Researcher: The target is a DUF892 family protein from a Verrucomicrobiaceae bacterium.

Target sequence: MNALHELFFDQLRELHEMETRLGTELPPLGRLATDPRLASIIDRQGEDTANQYQALVAILSFHDEIPGNCNDAAMRAMLEGGRHHVEFMDDTTARDISLVGHCLRICHHQIASLVMSRRLSLRLGWNEEAGILQNLMDREILTAEELLILEEEI

Starting minibinder sequence: MKSKYELIKEAADKLFKKIAKKNPKAKKHLDRFVKKLKDAADSIESGNLSDEIADRLIGAAAFLYFAFKDYGDPEEWDEIFDLIDEYLEERKK

Modeller: All structures and binding effects here are computed predictions, not experimental measurements.

Researcher: What is the net effect of aspartate in place of the binder's Arg32?

Modeller: A predicted gain in binding. Arg32, on binder helix 2, forms a salt bridge with target Asp64 and a hydrogen bond to the backbone of target Phe62. Aspartate loses both while still resting against Phe62, so the contacts don't explain the gain. This candidate becomes the baseline, the design that further mutations build on.

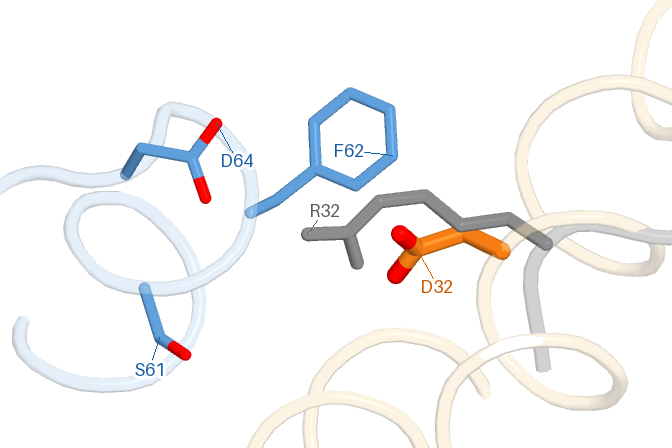
Aspartate (orange) in place of binder Arg32 (gray), with target Ser61, Phe62 and Asp64 (blue). The close-ups each come from a single predicted structure, whose polar contacts are dashed; the text counts only contacts that most of the models share.

Researcher: Could glutamate in place of Asp32, with tryptophan in place of Phe63, weaken the interaction?

Modeller: Yes, it is predicted to weaken greatly, so the baseline stays. Phe63, on binder helix 3, nestles among target Ala58, Ile59, Phe62, Glu128, Glu129 and Ile132. The candidate has no reliable bound arrangement. Tryptophan may be too bulky there, though its effect can't be separated from glutamate's.

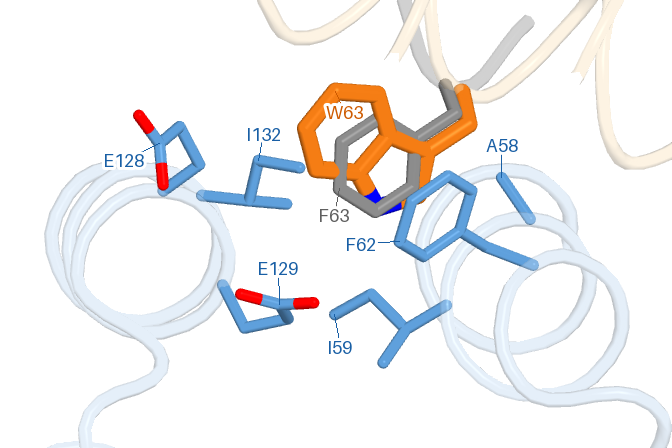
Tryptophan in place of binder Phe63, with target Ala58, Ile59, Phe62 and Ile132.

Researcher: True or false: arginine in place of Asp32, with isoleucine in place of Leu57, would outperform the baseline.

Modeller: False, it is expected to underperform, and neither mutation is kept. Arginine regains the backbone hydrogen bond to target Phe62, and binder Lys36 pairs with target Asp64. Binder Ala67 gains contact with target Glu128 as binder Phe63 loses it. Neither residue at binder position 57 steadily engages the target. The contacts offer no clear cause, but the result agrees with the earlier preference for aspartate over arginine.

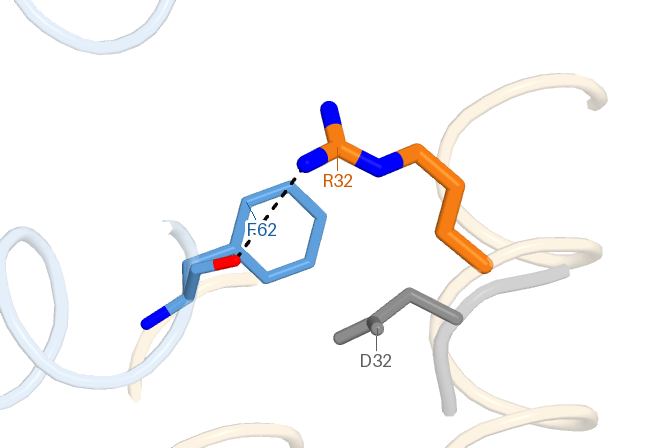
Arginine in place of binder Asp32, with target Phe62.

Researcher: What does glutamate in place of Lys25 do to binding overall?

Modeller: Essentially nothing, by prediction, and the baseline stands. Binder Lys25 only grazes target Glu128. Glutamate puts a like charge near that residue, apparently at little cost.

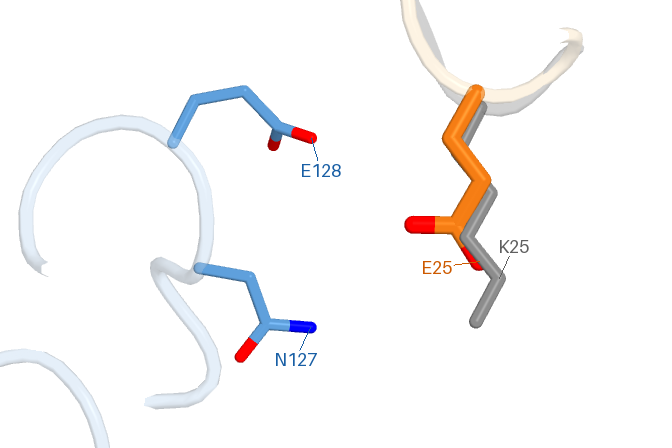
Glutamate in place of binder Lys25, with target Asn127 and Glu128.

Researcher: Could valine in place of Phe63 weaken binding?

Modeller: Yes, the predicted loss is large, and Phe63 stays. The binder can no longer be placed with confidence. Valine is hydrophobic but probably too short to fill the space the ring occupies between target Ile59, Phe62 and Ile132.

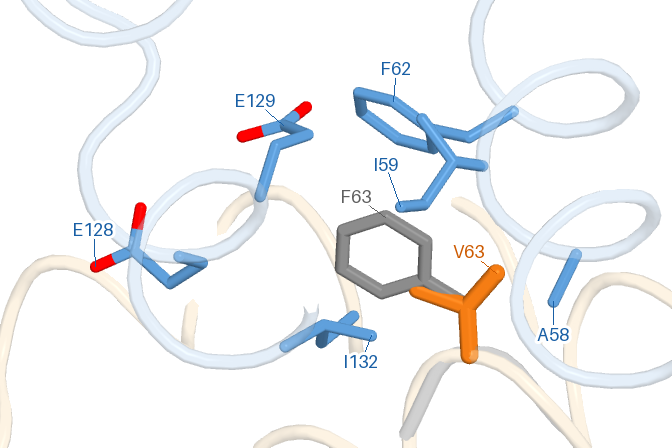
Valine in place of binder Phe63, laid onto the baseline's pose, with target Ile59, Phe62 and Ile132.

Researcher: True or false: lysine in place of Asp32, with arginine in place of Lys36, would beat the baseline.

Modeller: True, it is predicted to bind better, and both mutations carry forward. Binder Lys36 only brushes target Ser61, whereas Arg36 hydrogen-bonds to the backbones of target Ser61 and Phe62, lies against Phe62 and forms a salt bridge with target Asp64. Its broad guanidinium group suits such multiple partners. Binder Lys32 adds its own hydrogen bond to the Phe62 backbone. Elsewhere, binder Arg56 pairs with Asp64 and binder Ala60 meets Phe62, while binder Phe66 leaves target Asn51. This comparison can't divide the credit between the mutations.

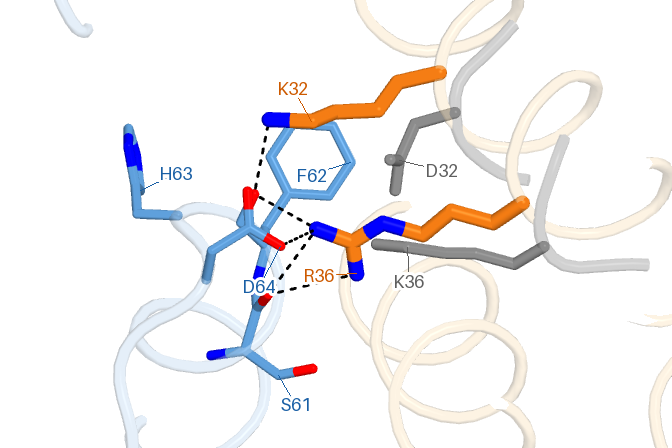
Arginine in place of binder Lys36 and lysine in place of Asp32, with target Ser61, Phe62 and Asp64.

Researcher: What is the net effect of tyrosine in place of Lys32 and valine in place of Ala67?

Modeller: A large predicted loss, so both are dropped. In the baseline, Lys32 bonds to the backbone of target Phe62, and binder Ala67 fits against target Glu128 and Ile132. No trustworthy complex emerges for the candidate. Either larger side chain might crowd the interface.

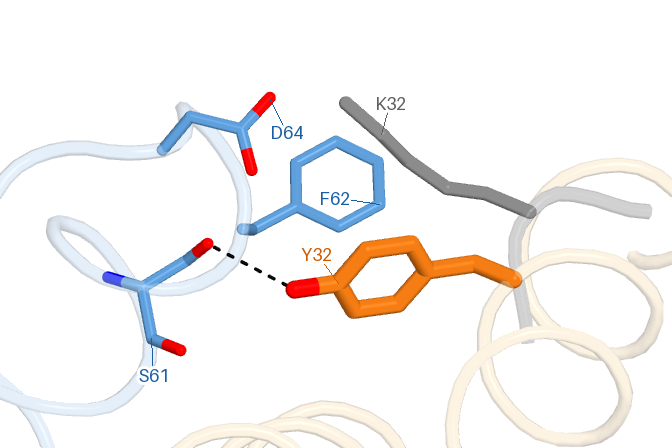
Tyrosine in place of binder Lys32, with target Ser61, Phe62 and Asp64.

Researcher: Might asparagine in place of Arg36 weaken the interaction?

Modeller: Yes, weaker binding is predicted, and Arg36 stays. Asparagine makes no lasting target contact, presumably being too short to reach target Ser61, Phe62 and Asp64. Binder Arg56 also loses its salt bridge to Asp64, and binder Ala60 its contact with Phe62.

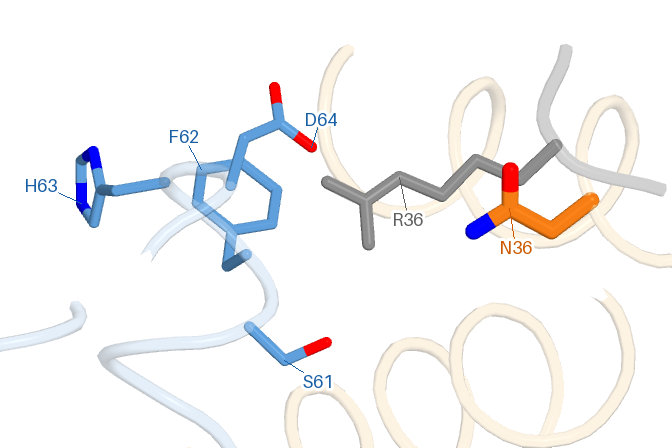
Asparagine in place of binder Arg36, with target Ser61, Phe62 and Asp64.

Researcher: True or false: arginine in place of Phe63 would outperform the baseline.

Modeller: False, it is predicted to fall far short and is set aside. There is no dependable bound structure to inspect, but a charged group likely suits the ring's largely nonpolar site poorly, even with target Glu128 and Glu129 nearby.

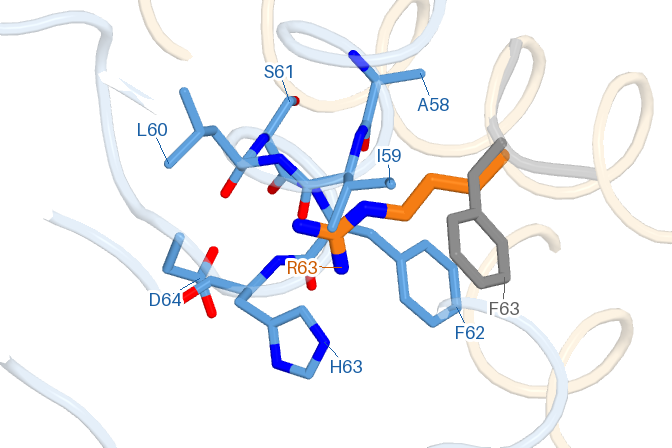
Arginine in place of binder Phe63, laid onto the baseline's pose, with target Ala58, Ile59 and Phe62.

Researcher: How does binding change with lysine in place of Arg36 and glycine in place of the binder's Ala62?

Modeller: It drops sharply in the prediction, so the baseline holds. Lysine keeps the salt bridge to target Asp64 but loses arginine's hydrogen bonds to target Ser61 and Phe62. Neither it nor binder Ala60 now rests on Phe62. Binder position 62 only skims target Ala58 either way, though glycine may destabilize helix 3. Both mutations could contribute.

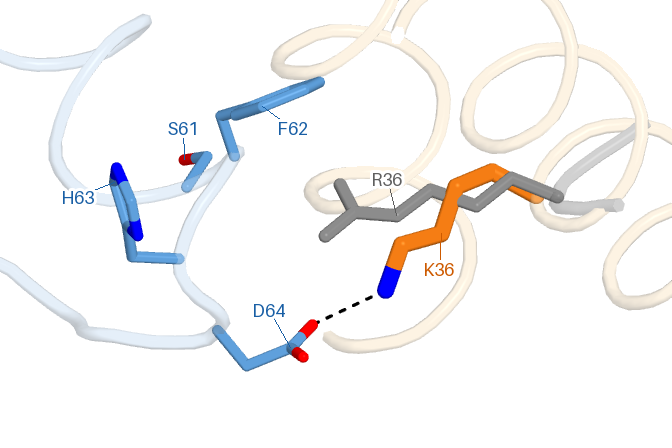
Lysine in place of binder Arg36, with target Ser61, Phe62 and Asp64.

Researcher: Could lysine in place of Arg36 weaken binding when paired with glutamate in place of Leu88?

Modeller: Yes, severe weakening is expected, and neither is adopted. The candidate's placement on the target is uncertain. Leu88, on binder helix 4, has no steady target contact, so glutamate there might disturb the binder's own fold, compounding the removal of Arg36. Neither effect is isolated.

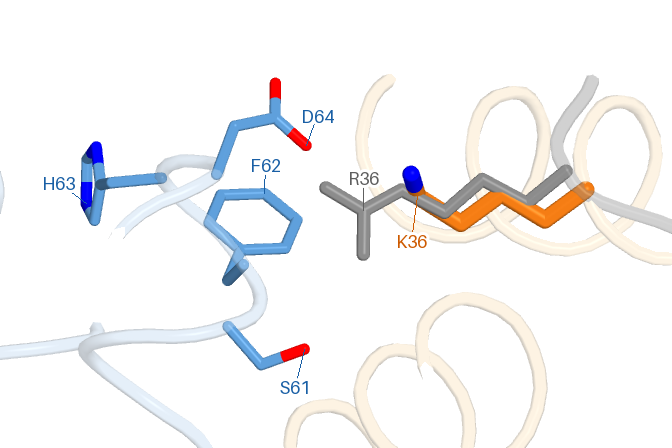
Lysine in place of binder Arg36, with target Ser61, Phe62, His63 and Asp64.

Researcher: True or false: leucine in place of Arg36 would bind better than the baseline.

Modeller: False, it is modelled to bind worse, and Arg36 remains. Leucine can't form arginine's side-chain hydrogen bonds or salt bridge, and it finds no stable contact of its own. Binder Ala60 loses target Phe62, although binder Phe66 regains target Asn51. Together with asparagine, this suggests the position needs reach and a charged, hydrogen-bonding tip.

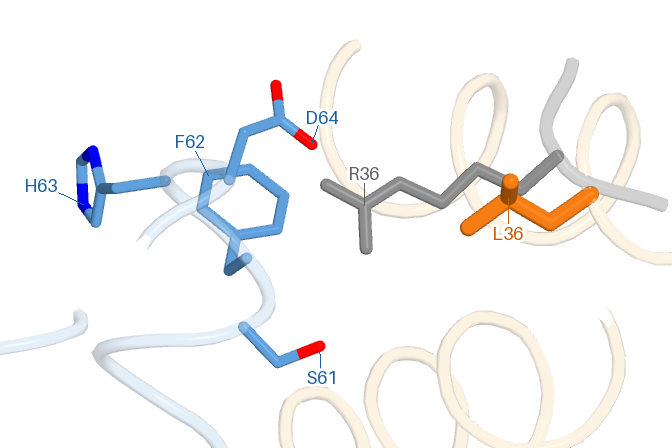
Leucine in place of binder Arg36, with target Ser61, Phe62 and Asp64.

Researcher: What is the net effect of leucine in place of the binder's Gly59?

Modeller: A predicted gain, making this the baseline. Glycine hardly reaches target Ala58 and Ser61, while leucine lies against both and against target Val57. Covering that helix surface with a nonpolar side chain plausibly accounts for the gain. Binder Phe66 also picks up target Asn51, though target Phe62 loses its backbone hydrogen bond from binder Arg36 and its contact with binder Ala60.

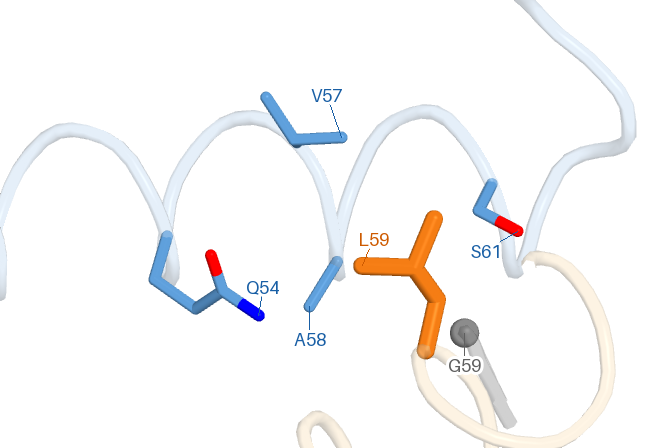
Leucine in place of binder Gly59, with target Val57, Ala58 and Ser61.

Researcher: Could phenylalanine in place of Leu30, with tyrosine in place of Phe68, weaken the interaction?

Modeller: Unlikely; it is predicted to strengthen it, and both join the baseline. Tyrosine keeps the ring contact with target Glu128 and adds a hydrogen bond, as its hydroxyl allows. Binder position 30 has no steady target contact before or after. Binder Ala60 meets target Phe62 again and binder Ala67 meets Glu128, which loses a hydrogen bond from binder Asn23 and contact with binder Phe63. Tyrosine is the more visible explanation, but Phe30 could help indirectly.

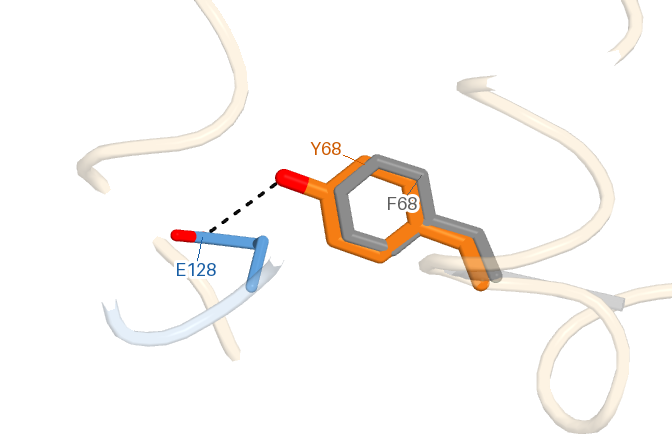
Tyrosine in place of binder Phe68, with target Glu128.

Researcher: True or false: on this baseline, arginine in place of Phe63 would improve binding.

Modeller: False, predicted binding is again far worse, and Phe63 stays. Without the ring against target Ala58, Ile59, Phe62, Glu129 and Ile132, no convincing binding mode appears. The gains nearby apparently can't compensate.

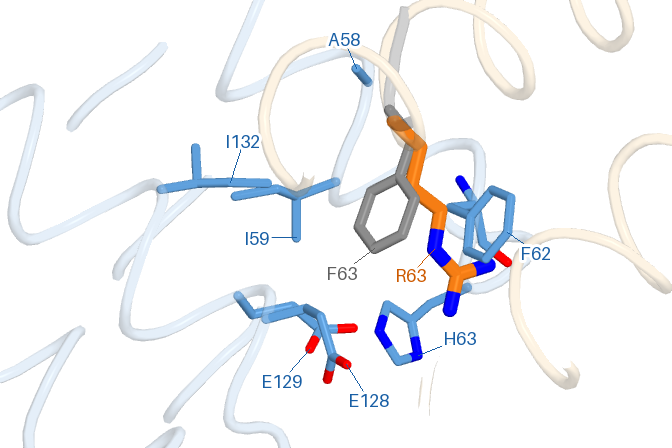
Arginine in place of binder Phe63, laid onto the baseline's pose, with target Ile59, Phe62, Glu129 and Ile132.

Researcher: What is the overall effect of asparagine in place of Lys25?

Modeller: A computed gain in binding, and the mutation is kept. In this baseline Lys25 has no persistent target contact, whereas asparagine hydrogen-bonds to target Glu128. Binder Leu59 meanwhile loses target Ala58. A short, neutral donor may suit Glu128 better than flexible lysine or like-charged glutamate.

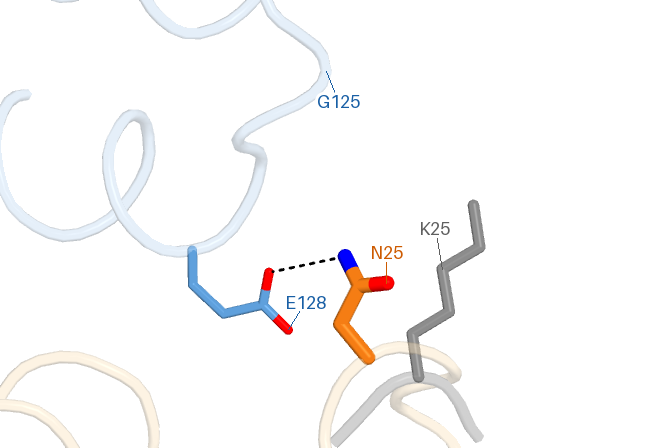
Asparagine in place of binder Lys25, with target Gly125 and Glu128.

Researcher: Could isoleucine in place of Ala26, with glutamate in place of Arg56, weaken binding?

Modeller: Yes, by a wide predicted margin, so both are discarded. The salt bridge from binder Arg56 to target Asp64 disappears, as does binder Ala26's faint contact with target Glu128, and neither replacement steadily engages the target. Binder Ala60 loses target Phe62 while binder Leu59 regains target Ala58. Reversing the charge near Asp64 is a plausible cause, but isoleucine's bulk may also matter.

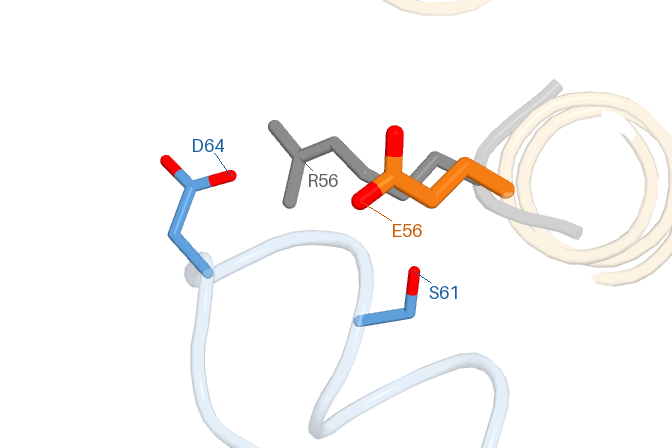
Glutamate in place of binder Arg56, with target Ser61 and Asp64.

Researcher: True or false: glutamine in place of Ala60 would outperform the baseline.

Modeller: False, it is expected to underperform, and Ala60 stays. Alanine's methyl group sits against target Phe62, which glutamine scarcely contacts, although binder Phe66 gains target Asn51. The spot probably favors a small nonpolar side chain.

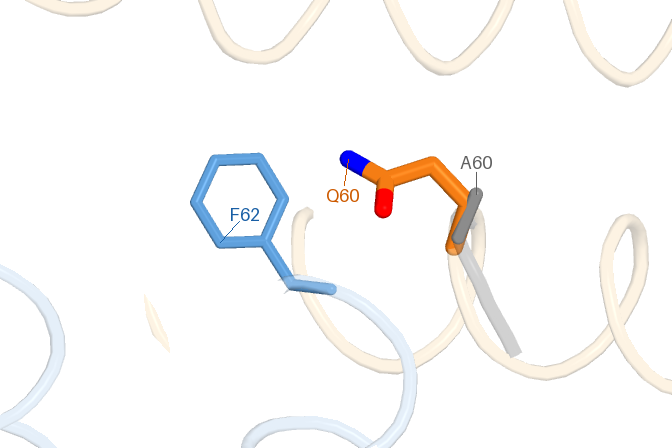
Glutamine in place of binder Ala60, with target Phe62.

Researcher: Which design is best overall?

Modeller: The one carrying Asn25, Phe30, Lys32, Arg36, Leu59 and Tyr68. It is predicted to bind far better than the starting design, with a confidently modelled interface.

Final sequence: MKSKYELIKEAADKLFKKIAKKNPNAKKHFDKFVKRLKDAADSIESGNLSDEIADRLILAAAFLYFAYKDYGDPEEWDEIFDLIDEYLEERKK

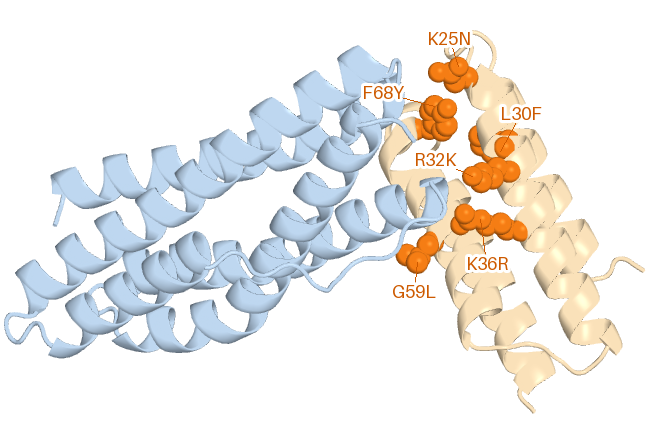
The final complex, with the target pale blue, the binder pale orange and side chains that differ from the start as orange spheres.

Researcher: What does this target want from a binder?

Modeller: The predictions favor a nonpolar center on binder helix 3. Phenylalanine at position 63 sits among target Ala58, Ile59, Phe62, Glu129 and Ile132. Around it, binder Leu59 covers target Val57 and Ser61, and binder Phe66 lies against target Gln54, Ala55 and Ile132. Small alanines at binder positions 60 and 67 complete that face.

They also favor polar partners on either side. Binder Lys32, Arg36 and Arg56 all form salt bridges with target Asp64, with Lys32 hydrogen-bonding to target Phe62 and Arg36 to target Ser61. Arginine at 36 has the clearest support, while positive charge at 32 is not always preferred. On the other side, binder Asn25 and Tyr68 offer neutral hydrogen-bond donors to target Glu128, and binder His29 spans target Phe62 and Glu128.

The predictions argue against replacing binder Phe63, shortening Arg36 or putting a long polar side chain at 60. With less certainty, because these mutations come paired with others, they also disfavor tyrosine at 32, glutamate at 56 or 88, glycine at 62 and extra bulk at 26 or 67.